Designing a minibinder against a TOBE domain

A surface that mixes oily side chains with charges poses a chemical problem: a binder must cover the nonpolar groups without leaving polar ones cut off from both water and a partner. The target here, a TOBE domain-containing protein from Campylobacterales, presents such a surface. All structures and outcomes below come from prediction, and no binding has been measured.

Target sequence: MKTSARNELKGTISEIKTGQINSEVVLSIGSGIVIKSVITNESVDEMELSVGDTAYAIIKAPFVMVAKDKPTNISTRNIIETKVTEVKNGMVNSELKLAMGSQTLTAVITEDAVEDLHFNVGDTVYALIKANFIILAK

Starting binder sequence: SNNFNLEVDEDDVKWFLEMLEGGGKSQLKLMAEADPEMISYFRQLLAAAGYSEEEVEEIMEEILNQ

Predicted complex (target, then binder):
């Protein structure tokens, strides 16, 4: 089981919300789904990011957290309803494939978490991705 | 290098403490294995939460030895 597996979600930048030090970059990835990332203003400038650009949200699989119920009152900006399409159990870790519109997310969580929460193929679950754990690439 | 925003703020500290208290140490270890910069980041979050240097190292050892 690879702990370094990563997601590369292709999309179009639909909004850049500039803050004092950081900007929130909103990436539309199809099917009405957006991914919100937070990067430094310096990075936005260096990469020459603009609304309308094609970009990729890169998320390592262990940084995709999963909940069975939609959480409330949390700082995580990406809470995405998904469907479990595959569960691959390893000795230490398990890999979940999560259908998200026409794209698939891979999450890597502990085998104990899969057992405790009873993730099964066909379940509707929520992918939780902190905005500052997303790498943007053009 | 990467464009991770690893600055410490109150929301990140709260998230991290919830992971520690909620049995999420093994997931934090997976994150650190996937990206070693997370080790320094976790230390910064603990320091911002008010833990002493000794406590920070103890907690980090607990995370990394999951």
């Amino acid at each position: 089981m690879k702990t370094s597996a990563r997601n590369e979600l292709k999309g179009t930048i639909s909004e850049i919300k500039t803050g004092q030090i950081n900007s929130e970059v909103v990436l539309s990835i199809g099917s009405g789904i957006v991914i919100k990332s937070v990067i430094t203003n310096e990075s936005v400038d260096e990469m020459e990011l603009s609304v309308g650009d094609t970009a990729y949200a890169i998320i390592k699989a262990p940084f995709v957290m999963v909940a069975k119920d939609k959480p409330t009152n949390i700082s995580t900006r990406n809470i995405i309803e998904t469907k479990v399409t595959e569960v691959k159990n390893g000795m230490v870790n398990s890999e979940l494939k999560l259908a998200m519109g026409s794209q698939t997310l891979t999450a890597v969580i502990t085998e104990d978490a899969v057992e405790d929460l009873h993730f099964n193929v066909g379940d509707t679950v929520y992918a939780l991705i902190k905005a500052n754990f997303i790498i943007l690439a053009k | 290098s990467n464009n991770f925003n690893l600055e410490v703020d109150e929301d990140d500290v709260k998230w991290f403490l919830e992971m520690l208290e909620g049995g999420g140490k093994s997931q934090l270890k997976l994150m650190a294995e996937a990206d070693p910069e997370m080790i320094s980041y976790f230390r910064q979050l603990l320091a911002a939460a008010g833990y002493s240097e000794e406590e920070v190292e103890e907690i980090m050892e607990e995370i990394l030895n999951q």

On the target, nonpolar Pro62, Phe63, Met65, Ile109, Phe133 and Ile135 share the site with polar Asn22, Lys60, Ser75, Lys130 and Asn132. The 66-residue binder meets them with an N-terminal loop and three helices. Each variant is made from the running best, initially the starting design, and compared with it. Mutations always refer to the binder and carry forward only when the variant improves the prediction.

Q: What's the verdict on L30W?

A: Unfavourable, with weaker predicted binding. Leu30, in the binder's second helix, rests against target Asn93 and Ile109. With tryptophan there, the binder cannot be placed reliably. The large ring may not fit the space that leucine occupies.

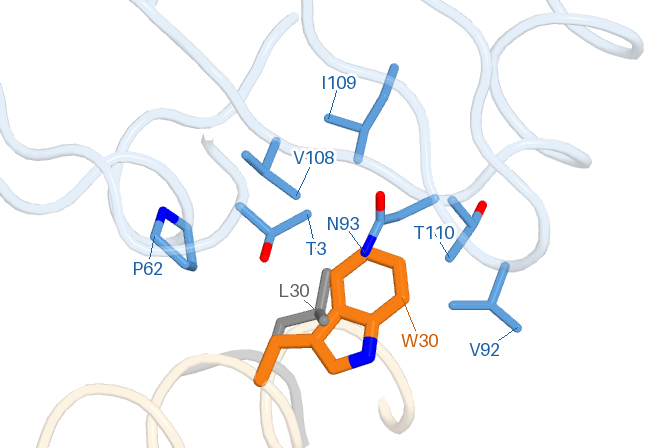
L30W near target Asn93 and Ile109, with the old side chain gray, the new one orange and target residues blue. Throughout, dashed lines are the polar contacts of just the one model drawn; the text goes by what most predictions agree on, which may be fewer bonds.

Q: Is binding preserved, improved, or reduced following N5Y and A34G?

A: Reduced, in the prediction. Binder Asn5 hydrogen-bonds to target Asn22 and Asn132, while binder Ala34 meets target Lys60 and Pro62. The variant's position is uncertain. Losing the loop's amide or loosening the second helix with glycine could each be responsible.

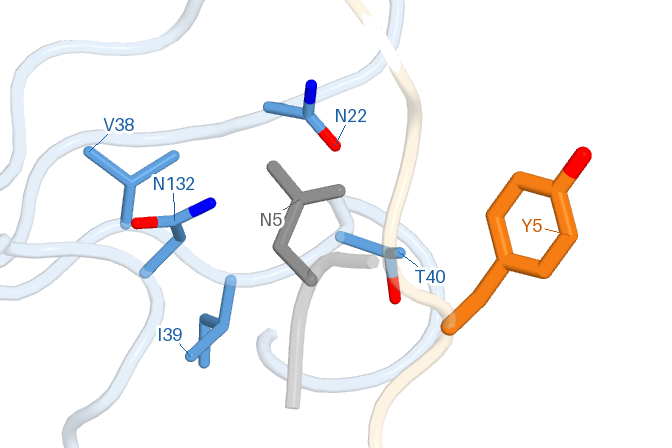
N5Y, overlaid on the earlier pose, with target Asn22, Val38 and Asn132.

Q: Which direction does binding move with D35Q?

A: Upward, as modelled, and this becomes the running best. In the loop after the binder's second helix, a salt bridge to target Lys60 becomes a hydrogen bond, while contact with target Phe63 persists. A neutral amide may be easier than a charge to bury beside that ring. Elsewhere, binder Asn5 gains a backbone-to-backbone bond with target Asn132, though some other contacts lapse.

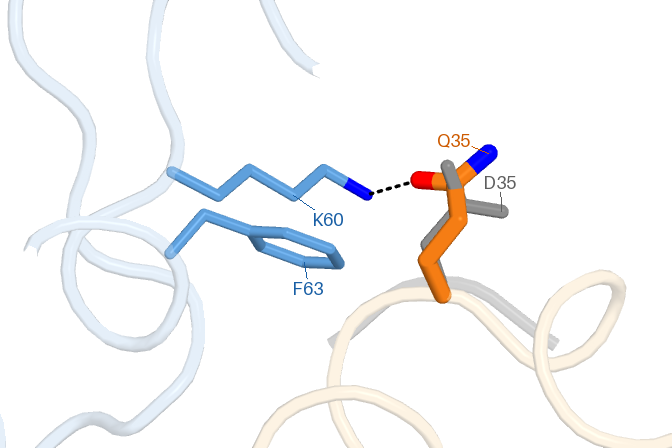
D35Q with target Lys60 and Phe63.

Q: What's the verdict on F4Y?

A: Unfavourable: predicted binding weakens. Binder Phe4 lies against target Phe63, Phe133 and Ile135. Tyrosine loses the Phe63 contact, and neighbouring binder Asn5 loses its hydrogen bonds, suggesting that the added hydroxyl displaces the loop.

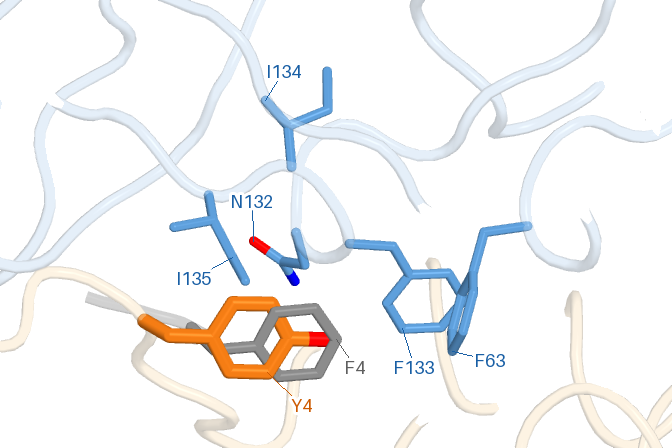
F4Y with target Phe63, Phe133 and Ile135.

Q: Is binding preserved, improved, or reduced following N2I?

A: Reduced, by prediction. Binder Asn2 has no persistent partner, and isoleucine only grazes target Ile135. Further along the loop, binder Leu6 leaves target Phe133, so the added hydrophobic group seems to cost more than it supplies.

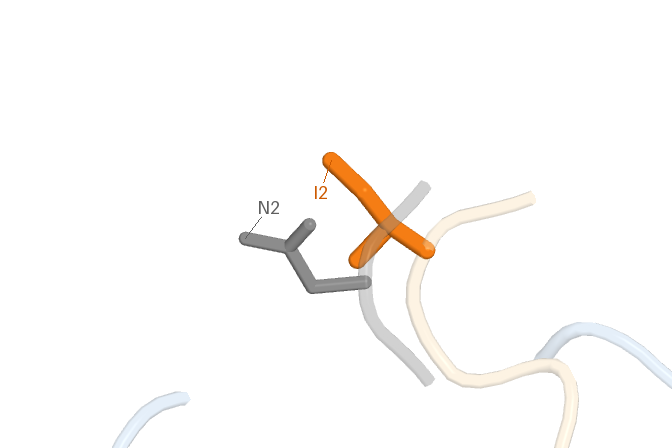
N2I, with no target residue close enough to draw.

Q: Which direction does binding move with S1F and M38V?

A: Downward, in the model. At the binder's tip, phenylalanine makes only glancing contact, as serine does. In its third helix, Met38 lies against target Phe63 and Phe133, whereas valine scarcely reaches Phe63. Lost reach is a plausible cause, although the mutations are not tested separately.

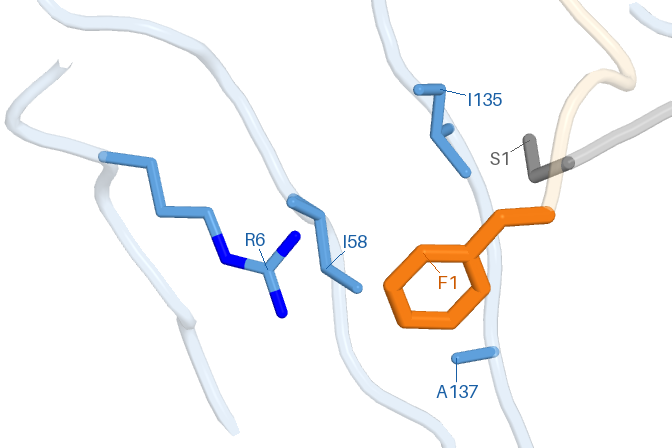
S1F with target Ile135 and Ala137.

Q: What's the verdict on N3W with Q35Y?

A: Unfavourable, with weaker binding expected. Binder Trp3 exchanges asparagine's faint contacts for packing against target Lys60. Binder Tyr35 bonds to the backbone of target Ser4 and covers Lys60, Pro62 and Phe63, but gives up glutamine's hydrogen bond. Binder Ala34 also loses its contacts, so the new rings may crowd this corner.

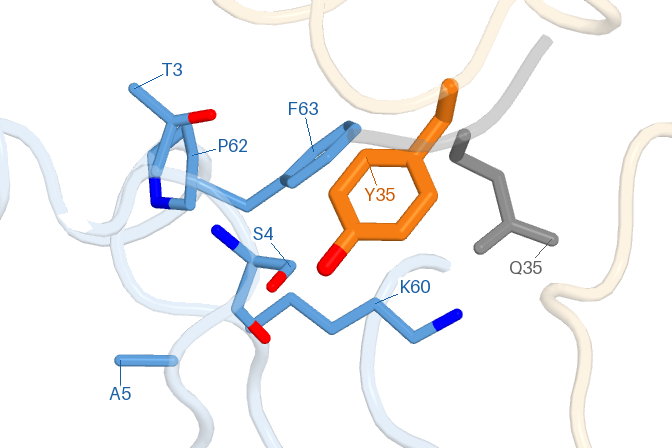
Q35Y with target Ser4, Lys60, Pro62 and Phe63.

Q: Is binding preserved, improved, or reduced following F4L and D11E?

A: Improved, as predicted, and both mutations join the running best. Binder Leu4 keeps phenylalanine's nonpolar partners. In the first helix, binder Glu11 still touches target Ser75 and adds a salt bridge to target Arg77, presumably through its extra length. Neither mutation can be credited alone.

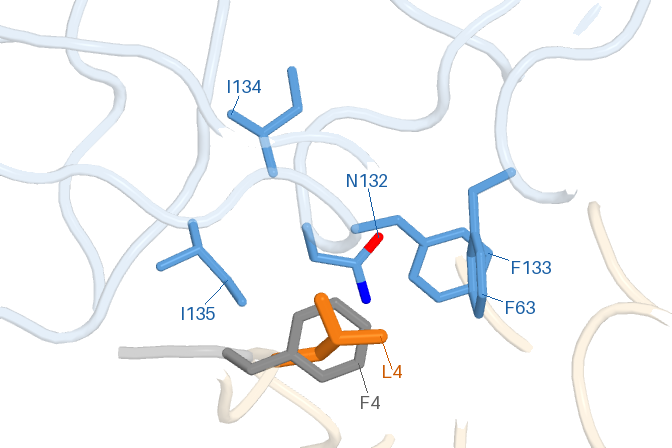
F4L with target Phe63, Phe133 and Ile135.

Q: Which direction does binding move with L30Q and M38H?

A: Steeply downward in the prediction, which finds no dependable placement. Binder Leu30 covers target Asn93 and Ile109, and binder Met38 covers target Phe63 and Phe133. Both replacements are more polar, which probably suits these largely oily patches poorly.

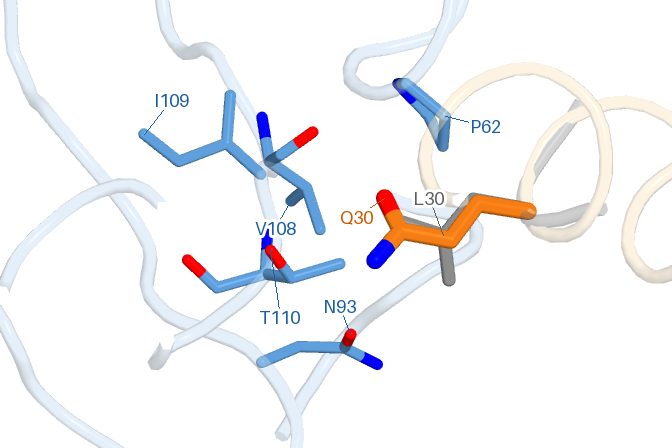
L30Q, overlaid on the earlier pose, with target Asn93 and Ile109.

Q: What's the verdict on F16I?

A: Strongly unfavourable for predicted binding. Neither side chain at this first-helix position keeps contact with the target. Yet target Asn132 loses hydrogen bonds to binder Asn5 and Tyr41, pairing with binder Asp9 instead. Direct contacts do not explain the drop; Phe16 may support the binder's own fold.

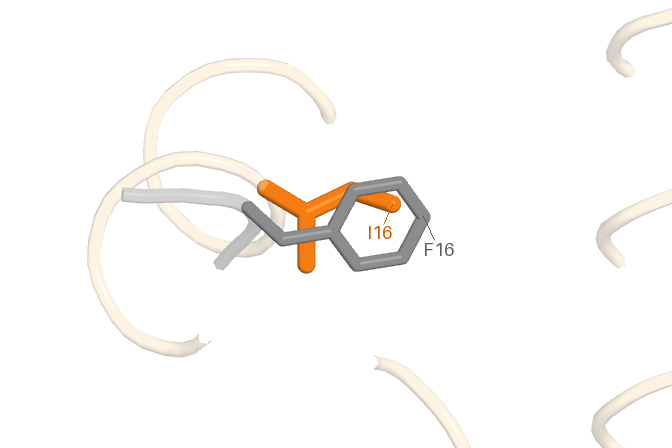
F16I, with no target residue near enough to show.

Q: Is binding preserved, improved, or reduced following W15L and A34D?

A: Greatly reduced, as computed, with no trustworthy arrangement of the complex. Trp15, in the binder's first helix, spans target Lys130 and Phe133, and leucine offers less surface. Aspartate brings charge where binder Ala34 meets target Pro62. Either change could do the damage.

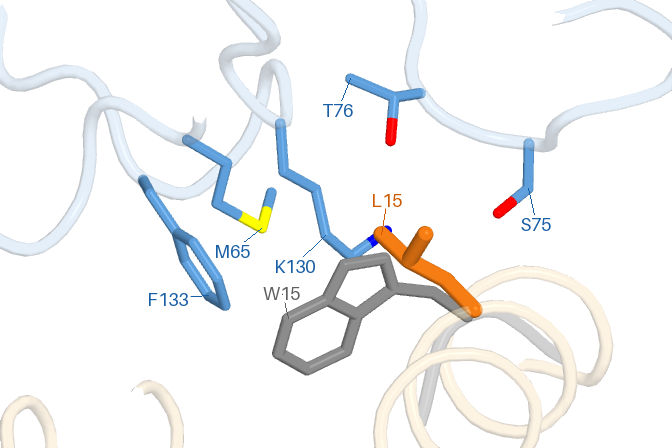
W15L, overlaid on the earlier pose, with target Met65, Lys130 and Phe133.

Q: Which direction does binding move with G24L and S26P?

A: Upward, by prediction, giving a new running best. Both sit early in the binder's second helix. Position 24 still has no lasting target contact, and position 26 still just brushes target Thr110. Elsewhere, binder Glu18 gains a hydrogen bond to the backbone of target Ser75. Removing glycine and adding proline both restrict a backbone, so the benefit may come from settling the helices.

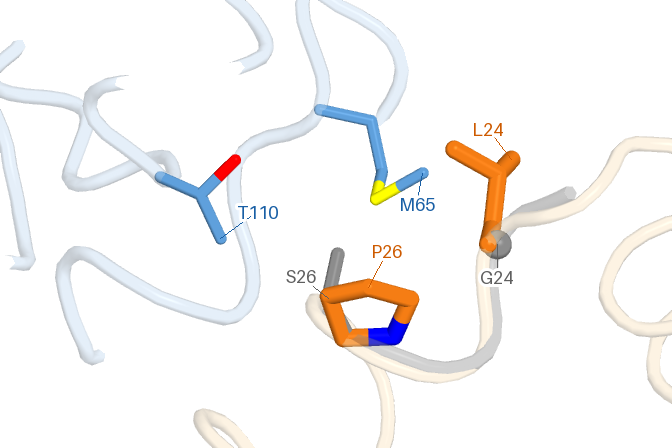
G24L and S26P with target Met65 and Thr110.

Q: What's the verdict on N5E with L30F?

A: Very unfavourable, with much weaker predicted binding and an unresolved binding position. Binder Leu30 now nestles against target Val108, Ile109 and Thr110, where phenylalanine may be too bulky. Glutamate also removes the side-chain hydrogen-bond donor of binder Asn5, the partner of target Asn22.

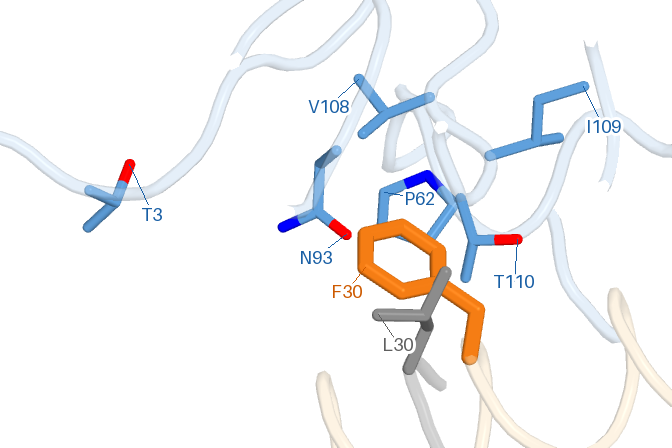
L30F with target Val108, Ile109 and Thr110.

Q: Is binding preserved, improved, or reduced following L30A and Q35D?

A: Sharply reduced, in the model. Binder Ala30 hardly reaches leucine's patch, and binder Gln27 loses its bonds to the backbone of target Pro62 and Val108. Binder Asp35 restores the salt bridge to target Lys60, but reverses an earlier improvement. Both mutations may contribute.

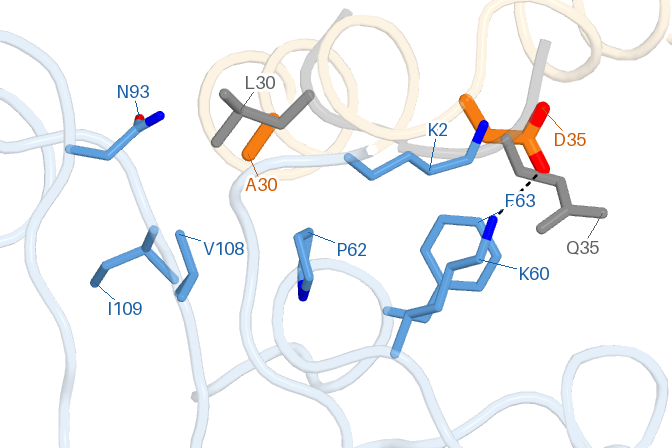
L30A and Q35D with target Lys60, Pro62, Phe63, Val108 and Ile109.

Q: Which direction does binding move with N2V and L30N?

A: Far downward, as predicted. Binder position 2 remains at the fringe of target Ile135. Binder Asn30 trades leucine's packing for a hydrogen bond to target Asn93, while binder Lys14 and Glu18 lose contacts with target Ser75. The new bond appears to be poor compensation, though its effect is not isolated.

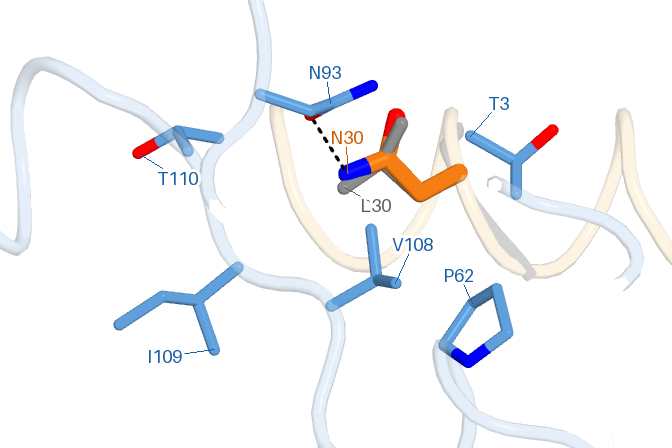
L30N with target Asn93, Val108, Ile109 and Thr110.

Q: What's the verdict on N5Y with W15F?

A: Highly unfavourable for modelled binding. Binder Tyr5 loses asparagine's hydrogen bonds and finds no stable partner. Binder Phe15 touches target Met65, Thr76 and Lys130, but lacks tryptophan's contacts with target Ser75 and Phe133. Binder Lys14 and Glu18 also lose contacts, suggesting that both the loop and the first helix are disturbed.

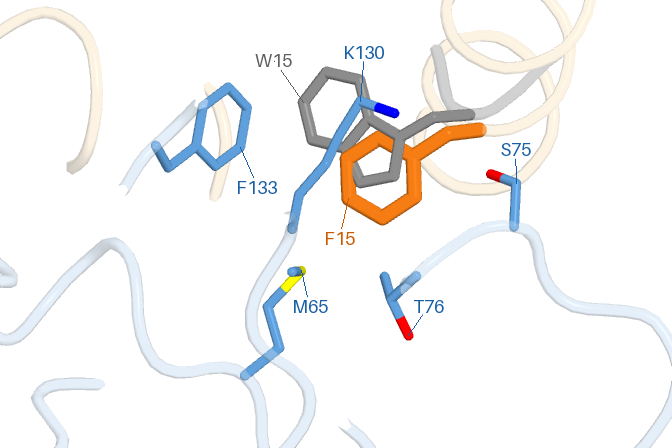
W15F with target Met65, Ser75, Thr76, Lys130 and Phe133.

Q: Is binding preserved, improved, or reduced following L4T?

A: Much reduced, according to the prediction. Threonine retains target Ile135 but loses target Phe133. Farther away, binder Gln35 loses its bond to target Lys60, and binder Leu30 leaves target Thr110. A new bond from binder Asn3 to the backbone of target Leu136 does not compensate. Threonine is probably too short and polar here.

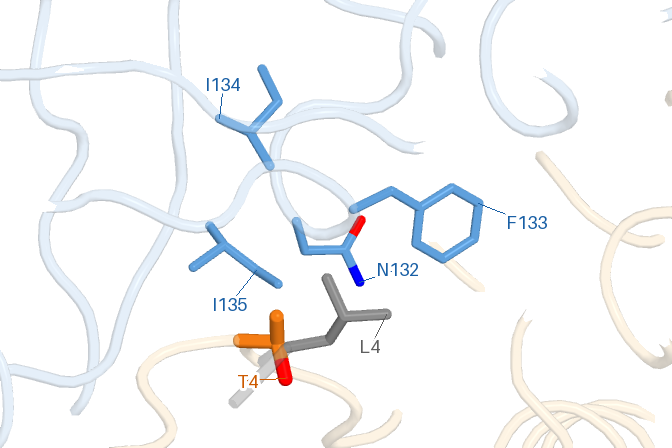
L4T with target Phe133 and Ile135.

Q: Which direction does binding move with W15F and M31I?

A: A long way downward, as computed. Binder Phe15 keeps target Lys130 and Phe133 and adds Met65 and Thr76, but the backbone hydrogen bond with target Ser75 disappears. In the second helix, binder Met31 spans target Phe63 and Met65, whereas isoleucine reaches only Phe63. Both replacements may lack the necessary reach.

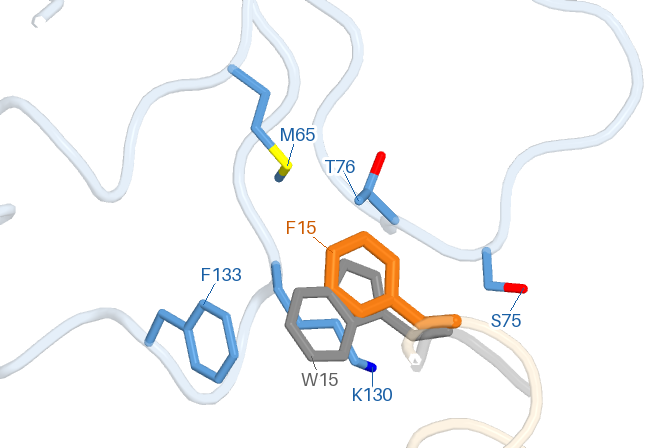
W15F beside target Met65, Ser75, Thr76, Lys130 and Phe133.

Q: What's the verdict on A34I?

A: Unfavourable, with weaker predicted binding. Isoleucine touches target Thr3, Lys60 and Pro62, but loses alanine's backbone hydrogen bond to Lys60. Despite gains elsewhere, binder Tyr41 loses its bond to target Asn132, and binder Leu30 shifts from target Thr110 to Pro62. The extra bulk may nudge the helix out of position.

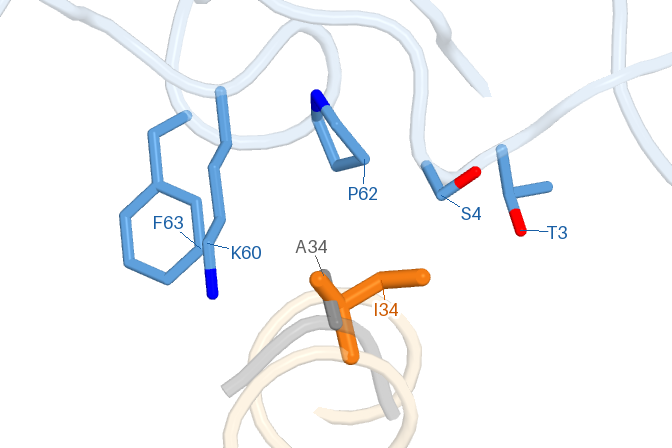
A34I with target Thr3, Lys60 and Pro62.

The best design overall carries F4L, D11E, G24L, S26P and D35Q. It is predicted to bind far better than the start, with a confidently modelled interface.

Final binder sequence: SNNLNLEVDEEDVKWFLEMLEGGLKPQLKLMAEAQPEMISYFRQLLAAAGYSEEEVEEIMEEILNQ

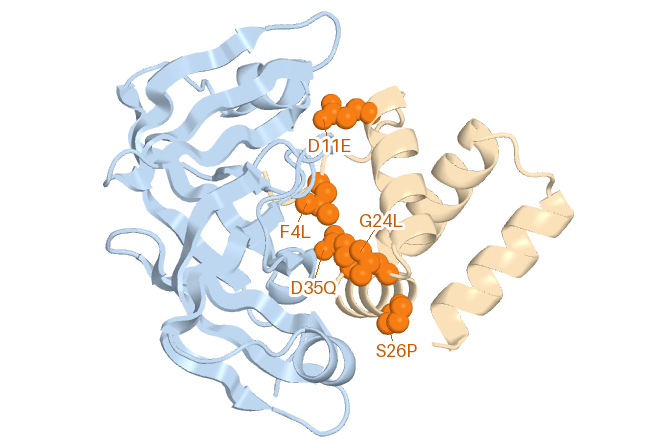
The final complex, with the target pale blue, the binder pale orange and side chains that differ from the start as orange spheres.

For this target, the predictions favour closely fitted nonpolar side chains. Binder Leu4 covers target Phe133 and Ile135, binder Trp15 spans target Lys130 and Phe133, and binder Leu30 lies along target Val108 to Thr110. Flexible methionines at binder positions 31 and 38 reach from target Phe63 to Met65 and Phe133, respectively. The evidence for positions 15, 31 and 38 comes only from paired mutations.

Around that packing, they favour specific polar partners: neutral Gln35 for target Lys60, Asn5 for target Asn22 and Asn132, and Glu11 for target Arg77, with only the first tested alone. Binder Asp12, Glu18, Gln27 and Tyr41 supply further polar contacts but are never varied. Binder Phe16 and the Leu24 and Pro26 pair are favoured despite little or no target contact, possibly because they shape the fold.

The predictions argue against aromatic, tiny or polar replacements for binder Leu30, hydroxyl-bearing residues at position 4, added bulk at Ala34, and smaller side chains at Trp15. They also caution against accepting a new contact at the expense of the packing and hydrogen bonds already in place.